The binder covered an exposed strand edge on a universal stress protein from Pseudomonadota, together with the helices on either side. This surface combined hydrophobic side chains with many arginines and lysines. All effects on binding were estimated from computed structures, and none was tested experimentally.

Target sequence: MPDRAVKQPILVPVDFSVASEAALLKAFELAECLKVRVVVLHVVHDPVDMPGYYTNMVKKKRFARMQDAARVMLDDFIKKFRKKHSTRKRLKRAERILVIGLPVTRILQVAEKIDASMVIMGSKGMTGFRHLMLGSVAERVVQLSPQPVLVVKAPAEEKEGASNESQGSAKDA

Starting 81-residue minibinder: HETLEELPKLFGYDDYPVEVFLYNIDSDDGEVDYVFHIRKGKDGKLRKKLRPREGKPETFDEDDLEDYDIFLLVDFDQPDQ

A model of the two together, with the target as the first chain:
């Protein structure tokens, strides 16, 4: 029996960005070669001093909790991913996990609990030398994770389809 | 042929409250048919509480589990232990 297929999955934290989409695509490519599962993780960060991303969805759709809205957002991300990349129709073996908390803390915690073989995550990288700079979450996960971490850069030439926020800054990233 | 209680154990989450969402990711409305709230009681046994969508039976036949997409929400801030 292929019990080894459950061991040491690849963990993919996603924040619905094009960089996390690229990370998920890379994870499926590697998971097929390594014959391991993919675990897709989204960390719901409670922005006590800065409401926004989930709060707008909560109001718009009348969700009772931010994590309920986050589930729908993660499902939409996965559905769009499947259509865009023509991956296998079935993501049954790709576990979908949502946790509440600080992104770095929860990513490290989940990676340990599932005995992840590696963490594959996106960078909010910029052009030029900023391609070598990580977003704050990725930087700290690279620094602190005992698992291998693969950082996947988003294509920088296309901003179409990304959130069209005029501030558009990953502050201090 | 996995049971609902086994899902948290497979990923090491049996010490934390878990919500298990049973739905079809390909449905146009994105509706969730069942939500199971699973947590470990003080006796060490996992307990589950079913919340069906309106119009669904209040009991769930676990033989039907394979027909659903599954999503887990884990609450690490309130451990059961």
């Amino acid at each position: 029996m292929p019990d080894r297929a459950v061991k040491q999955p690849i963990l993919v934290p996603v924040d619905f960005s094009v960089a996390s989409e690229a990370a998920l695509l890379k994870a499926f490519e590697l998971a097929e070669c390594l014959k391991v599962r993919v675990v897709v993780l989204h960390v719901v960060h409670d922005p006590v001093d800065m409401p926004g991303y989930y709060t707008n969805m909560v109001k718009k759709k009348r969700f009772a909790r931010m994590q309920d809205a986050a589930r729908v957002m993660l499902d939409d991300f996965i559905k769009k991913f499947r259509k865009k990349h023509s991956t296998r129709k079935r993501l049954k073996r790709a576990e979908r996990i949502l946790v509440i908390g600080l992104p770095v803390t929860r990513i490290l915690q989940v990676a340990e609990k599932i005995d992840a073989s590696m963490v594959i995550m996106g960078s909010k990288g910029m052009t030029g030398f900023r391609h070598l700079m990580l977003g704050s979450v990725a930087e700290r996960v690279v620094q602190l994770s005992p698992q291998p971490v693969l950082v996947v850069k988003a294509p920088a030439e296309e901003k179409e389809g990304a959130s069209n926020e005029s501030q558009g800054s990953a502050k201090d990233a | 042929h996995e049971t609902l209680e086994e899902l948290p154990k497979l990923f090491g989450y049996d010490d934390y409250p878990v919500e298990v969402f049973l739905y079809n990711i390909d449905s146009d409305d994105g509706e969730v048919d069942y939500v199971f709230h699973i947590r470990k009681g003080k006796d060490g046994k996992l307990r589950k509480k079913l919340r069906p969508r309106e119009g669904k039976p209040e009991t769930f036949d676990e033989d039907d589990l394979e027909d659903y997409d599954i999503f887990l929400l884990v609450d690490f801030d309130q451990p059961d232990q």

In the starting model, binder L72 and V74, on the fourth strand, formed backbone hydrogen bonds to the target strand at R96 and L98. Neighboring side chains reached toward the flanking helices. Each mutant was built on and compared with the current lead, initially the starting design. Below, residues belong to the binder unless marked as the target's.

L73->Y replaced a fourth-strand leucine that lay against target Q67 and L98. For binding, it was predicted to leave the design on par with the current lead, and it was not kept. The tyrosine added a hydrogen bond to target Q67 and reached target I100, but the pose shifted, separating F11 from target I114 and Y13 from target I97. Gains and losses may have canceled.

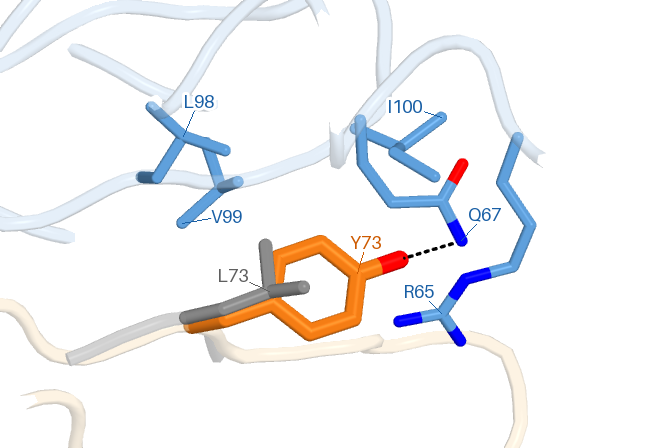
L73->Y, with the old side chain gray, the new one orange, and target R65, Q67, L98, V99 and I100 blue. Only one of the repeated predictions is pictured each time, with dashes for its possible hydrogen bonds; only those that persist from model to model count as bonds in the text.

I70->V shortened a fourth-strand residue that only grazed target R96. What followed for predicted binding was essentially no change, so I70 stayed. Valine made similarly marginal contact with target R93 and R96, suggesting that the extra methyl group contributed little.

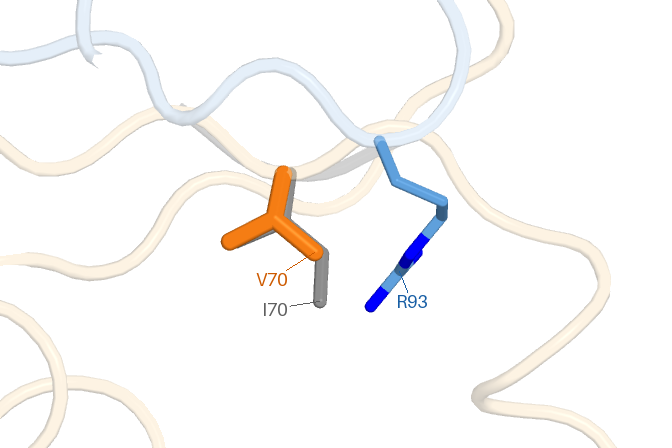
I70->V beside target R93.

F11->Y added a hydroxyl to a first-helix ring resting on target E95 and I114. Predicted affinity improved, and this mutant became the current lead. Tyrosine preserved both contacts and hydrogen-bonded to target E95. The gain probably came from giving that carboxylate a donor without sacrificing packing.

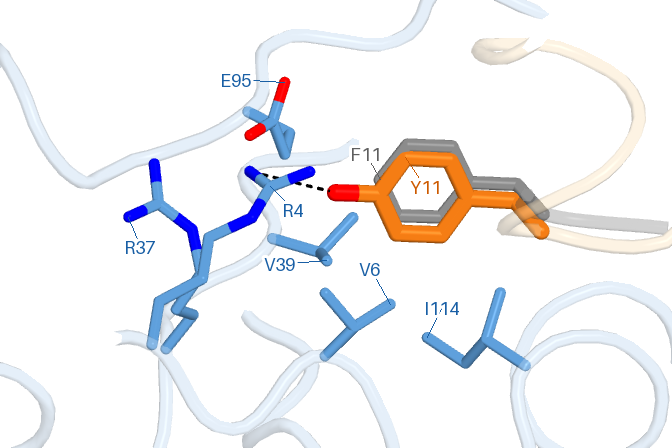
F11->Y among target V39, E95 and I114.

Y11->W, F71->D, L72->F and D77->W came together. Y11 had bonded to target E95 and touched target I114, while fourth-strand F71 lay against target R71, L74, R96 and L98. L72 paired with the target strand, and loop residue D77 formed a salt bridge with target R106. Modeled association was heavily disfavored relative to the current lead, and the set was dropped. No reliable pose emerged. Putting a charge into a packed site and removing a salt bridge were plausible costs, but no single replacement could be blamed.

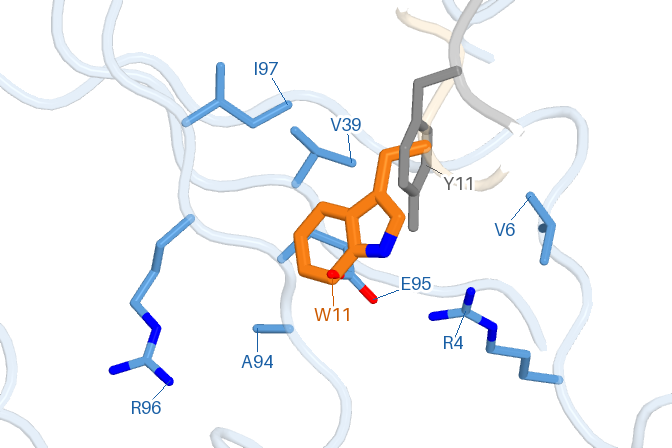
Y11->W laid onto the earlier pose, near target V39, E95 and I97.

F71->L exchanged the strand's ring, seated against target R71, L74, R96 and L98, for a smaller aliphatic group. In predicted binding it made the design far superior, and it was carried into the current lead. Leucine retained all those partners except target L98. Y23 switched its hydrogen bond from target D75 to target R71, and E2 gained a salt bridge with target R93. The smaller hydrophobe may have let the surrounding interface settle more comfortably.

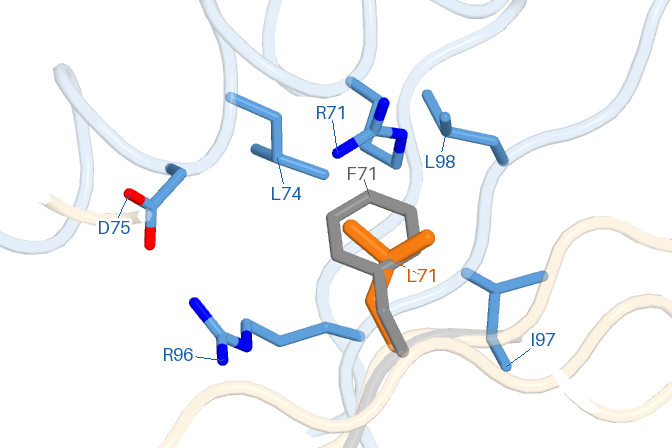
F71->L among target R71, L74, R96 and L98.

V32->P altered a loop residue that lightly brushed target R71. The predicted consequence was impaired binding, and valine was retained. Proline touched the same arginine just as lightly, while E2 and L10 moved from target R93 and V6 to target R4. Local contacts did not explain the decline, though proline may have constrained the loop unfavorably.

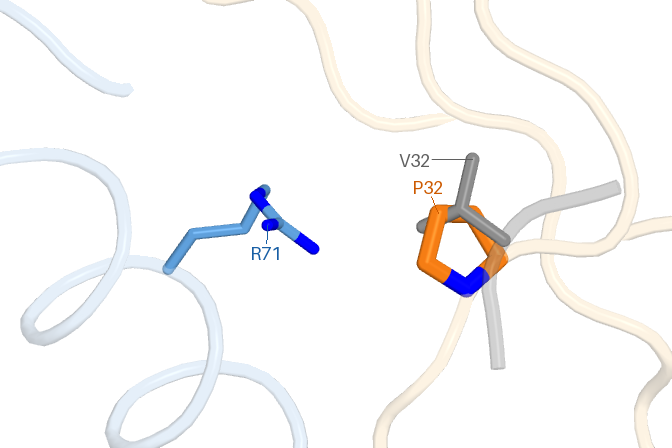
V32->P beside target R71.

L71->I moved the branch point of the strand side chain contacting target R71, L74 and R96. Computed affinity fell sharply versus the current lead, so leucine stayed. Isoleucine traded target R71 for target L98, the pose shifted, and Y11 lost target I114. Shape apparently mattered here beyond hydrophobicity, with branching next to the backbone fitting poorly.

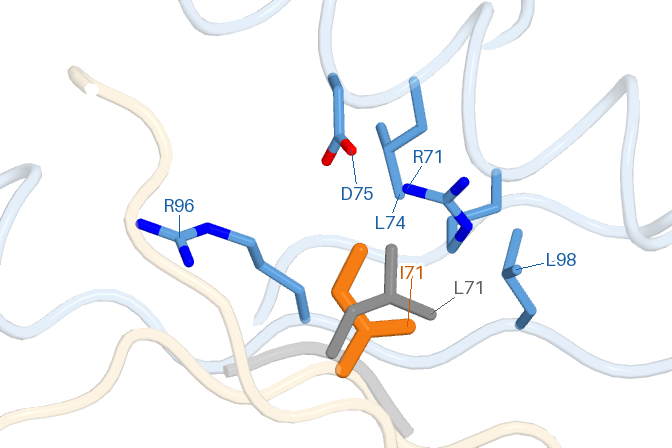
L71->I among target R71, L74, R96 and L98.

Y11->G removed a helix side chain that by then rested on target V6, P9, V39 and I114. Predicted association was on par with the current lead, which kept its tyrosine. Glycine only skimmed target K113 and I114, and the contacts did not explain why so much packing was dispensable. However, the hydrogen bond to target E95 was already absent in this lead, so tyrosine's value may have depended on the pose.

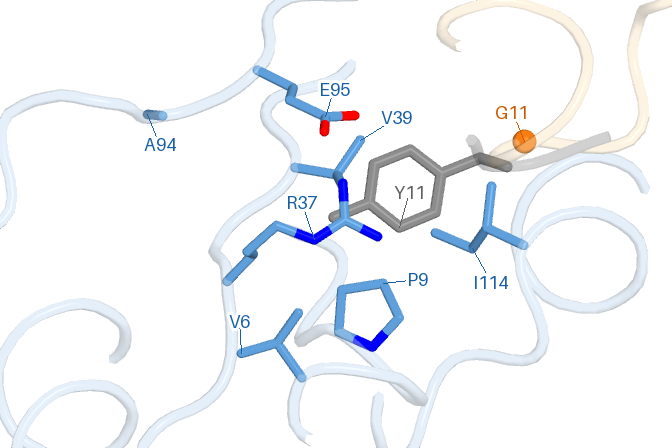
Y11->G near target V6, P9, V39, E95 and I114.

F76->W enlarged a loop ring lying against target V99, R106, Q109 and V110. This was expected to make the design an inferior binder, and it was set aside. Tryptophan kept those partners and added target K113, but the binder shifted and Y16 lost its own contact with that lysine. Accommodating the larger ring probably cost more than it returned, despite new backbone hydrogen bonds along the strand.

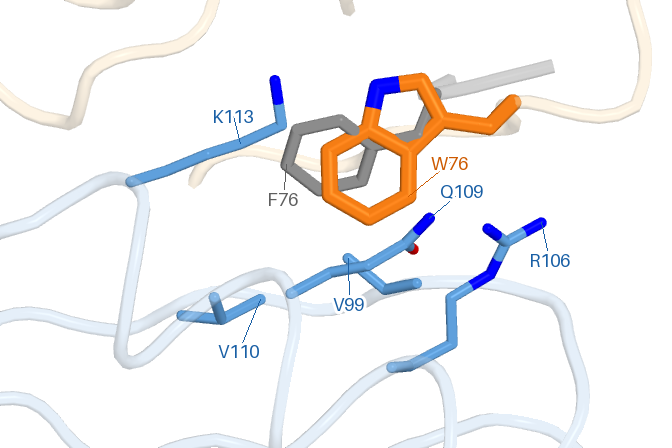
F76->W among target V99, R106, Q109, V110 and K113.

F76->T put a small polar residue in place of the same ring on target V99, R106, Q109 and V110. Weaker predicted binding followed, and the current lead stood. Threonine lost that whole patch and merely grazed target I100 in a shifted pose. Together, the two mutants suggested that phenylalanine was about the size this patch could best accommodate.

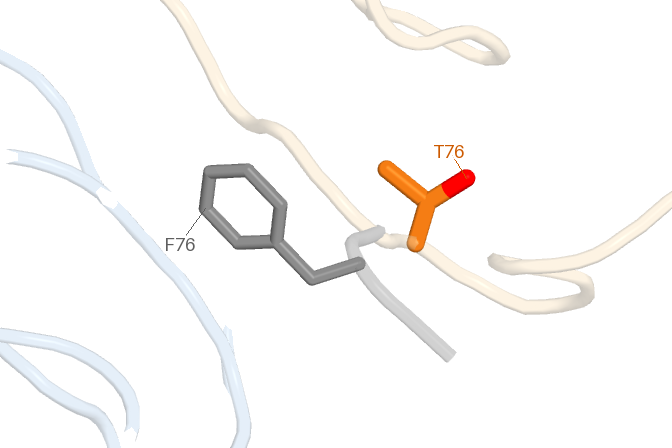
F76->T, with the old binder laid onto the new pose and no target residue close enough to draw.

D77->A removed the loop carboxylate paired with target R106. Estimated affinity was greatly diminished, so aspartate remained. Alanine had no lasting target contact, and in the altered pose Y23 let go of target R71. The salt bridge likely helped anchor the loop beyond the paired strand.

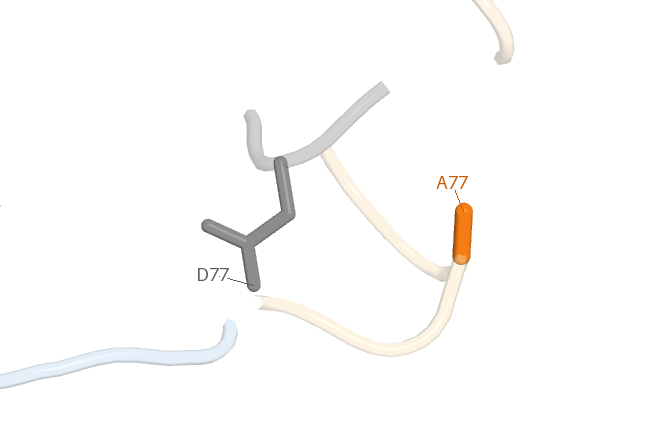
D77->A, with the old binder superposed on the new pose and no target residue within drawing range.

E2->Y replaced a glutamate near the amino terminus that was salt-bridged to target R93. For this mutant, modeled association was disfavored, and the current lead was unchanged. Tyrosine scarcely reached target R37, the pose moved, and L71 lost target L74. An acid probably suited these basic surroundings better, although the particular bridge to target R93 had vanished without penalty in Y11->G.

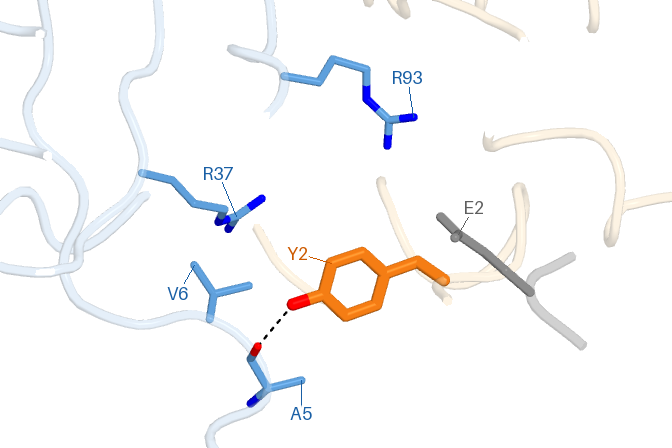
E2->Y near target A5, V6, R37 and R93.

E19->L placed a hydrophobe on the first strand, where glutamate had formed a salt bridge with target R65. It was predicted to make binding far poorer than the current lead's and was not adopted. Leucine found no steady partner, while the binder shifted and Y16 left target K113. This charge pair seemed to be another anchor, one that a nonpolar side chain could not supply.

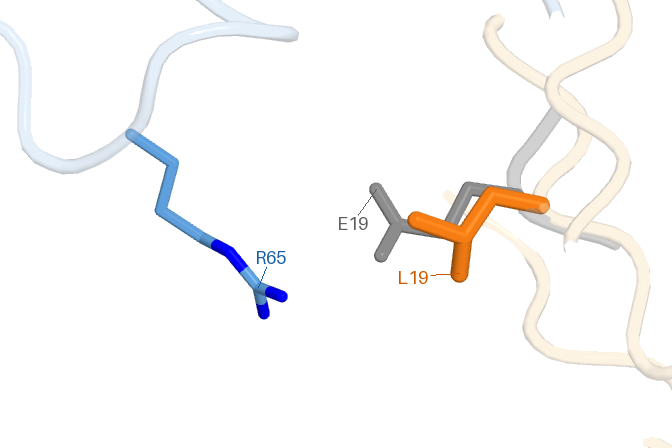
E19->L beside target R65.

F21->Q changed a first-strand ring that rested against target R71. The computed result was a large impairment of binding, so phenylalanine was kept. Glutamine hydrogen-bonded to that arginine, but the pose changed and Y23 lost its own bond to it. A broad aromatic face, which can engage both the chain and the charged group of arginine, probably served better than an added polar contact.

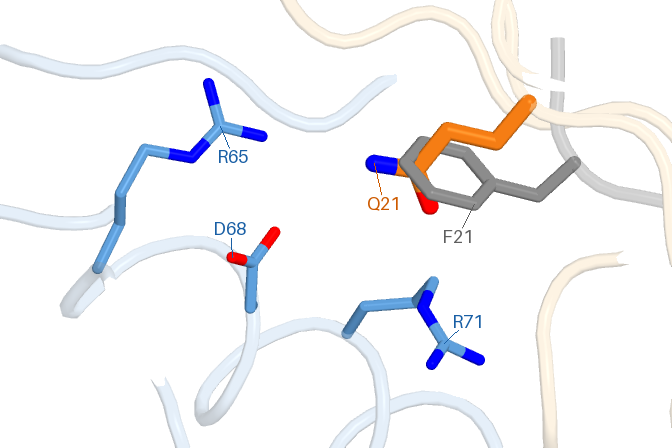
F21->Q near target R65, D68 and R71.

I25->E introduced a charge at a loop position in faint contact with target R90. Predicted affinity declined versus the current lead, and isoleucine stayed. Glutamate formed a salt bridge with target K92, while E2 lost target R93 and L10 lost target V6. Those same losses had been tolerated in Y11->G, so the contacts offered no clear explanation. The new bridge may not have repaid the cost of shedding water.

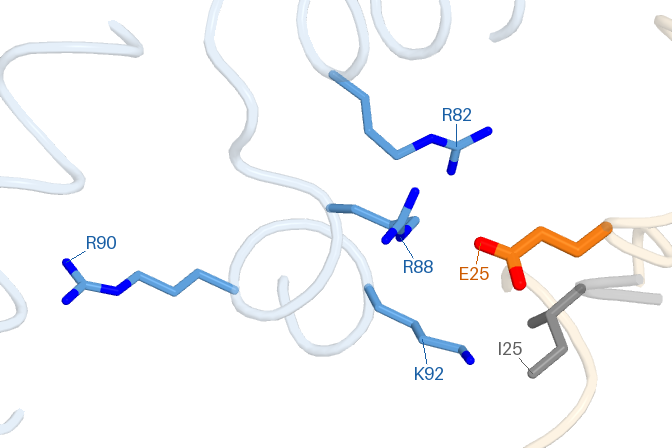
I25->E near target R82, R88, R90 and K92.

P8->V, Y13->L, G30->H and L73->S were combined in one mutant. P8, in the first helix, had no persistent target contact. In the loops, Y13 lay against target I97, K113 and I114, and G30 brushed target D75 and K79. On the fourth strand, L73 touched target Q67 and L98. Modeled association was favored over the current lead, and all four replacements were carried forward.

H30 settled against target V72 and D76 and hydrogen-bonded to target D75 and D76. V8 still had no steady partner, while L13 and S73 made only glancing contacts. Elsewhere, D28 gained a salt bridge with target K83, although R51 approached the like-charged target R65. New contacts along the target helix may have outweighed the lost packing, but no replacement was tested alone.

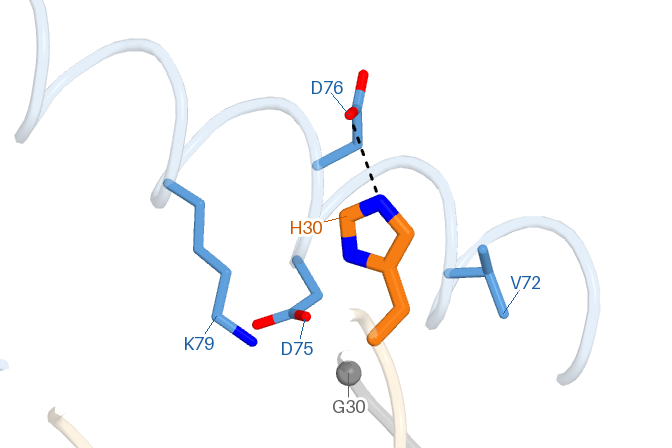
G30->H among target V72, D75, D76 and K79.

L10->R, Y16->R, I70->R and D77->T also came as a set. Helix residue L10 had touched target A5, loop residue Y16 had packed and hydrogen-bonded with target K113, the I70 backbone had paired with target R96, and D77 had bridged to target R106. Together they were predicted to make a far inferior binder, and none was kept. The mutant could not be placed confidently on the target. Adding three arginines and removing an acid probably repelled this basic surface, though their separate effects were unresolved.

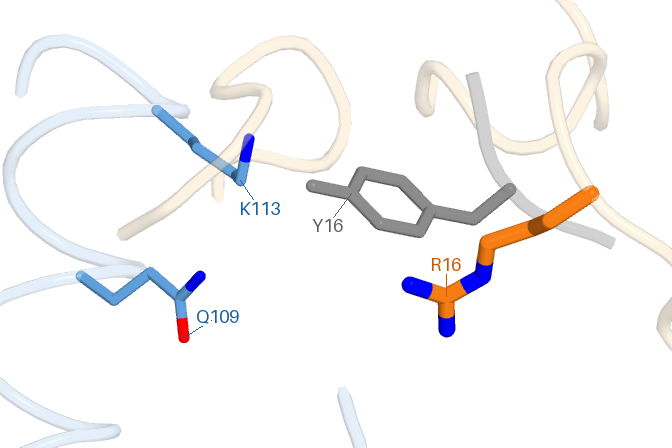
Y16->R laid onto the earlier pose, near target Q109 and K113.

D28->L changed the loop aspartate paired with target K83. What followed was reduced predicted binding, and the current lead was retained. Leucine made no stable target contact, and the hydrogen bonds from H30 to target D75 and from Y23 to target R71 disappeared. The salt bridge may have held this loop in position against the target helix.

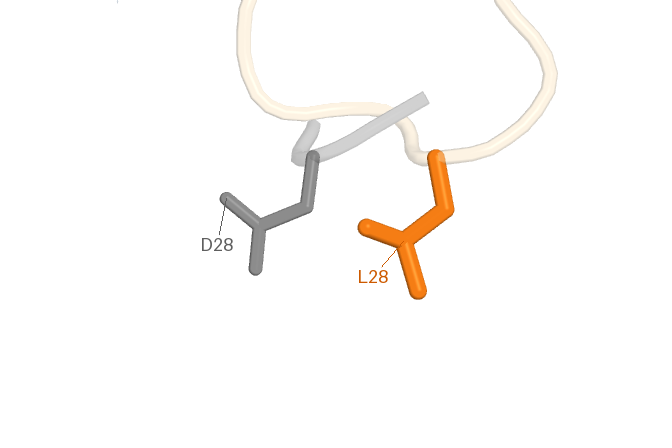
D28->L, with the old binder laid onto the new pose and no target residue near enough to show.

The best design overall carried P8->V, F11->Y, Y13->L, G30->H, F71->L and L73->S. It was predicted to bind far better than the start, with a confidently modeled interface.

Its sequence: HETLEELVKLYGLDDYPVEVFLYNIDSDDHEVDYVFHIRKGKDGKLRKKLRPREGKPETFDEDDLEDYDILLSVDFDQPDQ

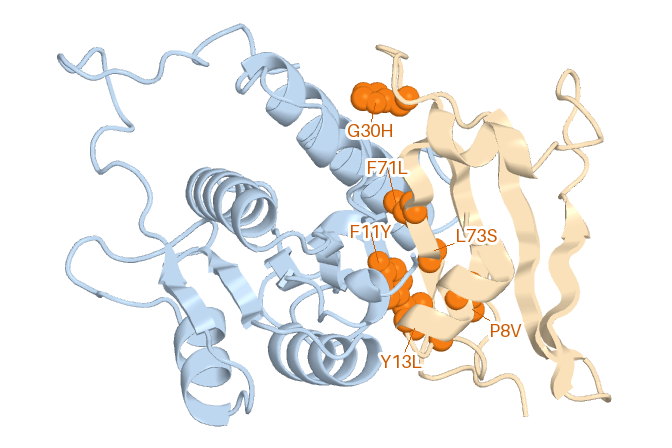
The whole final complex, with the target pale blue, the binder pale orange, and side chains differing from the start as orange spheres.

Overall, the predictions favored a binder strand pairing with target R96 and L98 through the backbones of positions 70, 72 and 74, supported by closely fitted hydrophobes. Position 71 did best with leucine rather than phenylalanine or isoleucine. Phenylalanine was preferred at 21, beside Y23 against target R71, and at 76, on the patch around target V99 and V110. Around this core, the models favored acids facing basic residues: above all E19 opposite target R65 and D77 opposite target R106, with smaller contributions from D28 and E2.

Tyrosine at 11 appeared useful when it could bond to target E95, and histidine at 30 suited target D75 and D76, though it was only tried in combination. Positions 70 and 73 tolerated some variation. The predictions argued against removing the anchoring acids, loading the interface with positive charge, resizing F76, or placing proline at 32. They also cautioned against trading a hydrophobe for one new hydrogen bond or salt bridge, as at positions 21 and 25.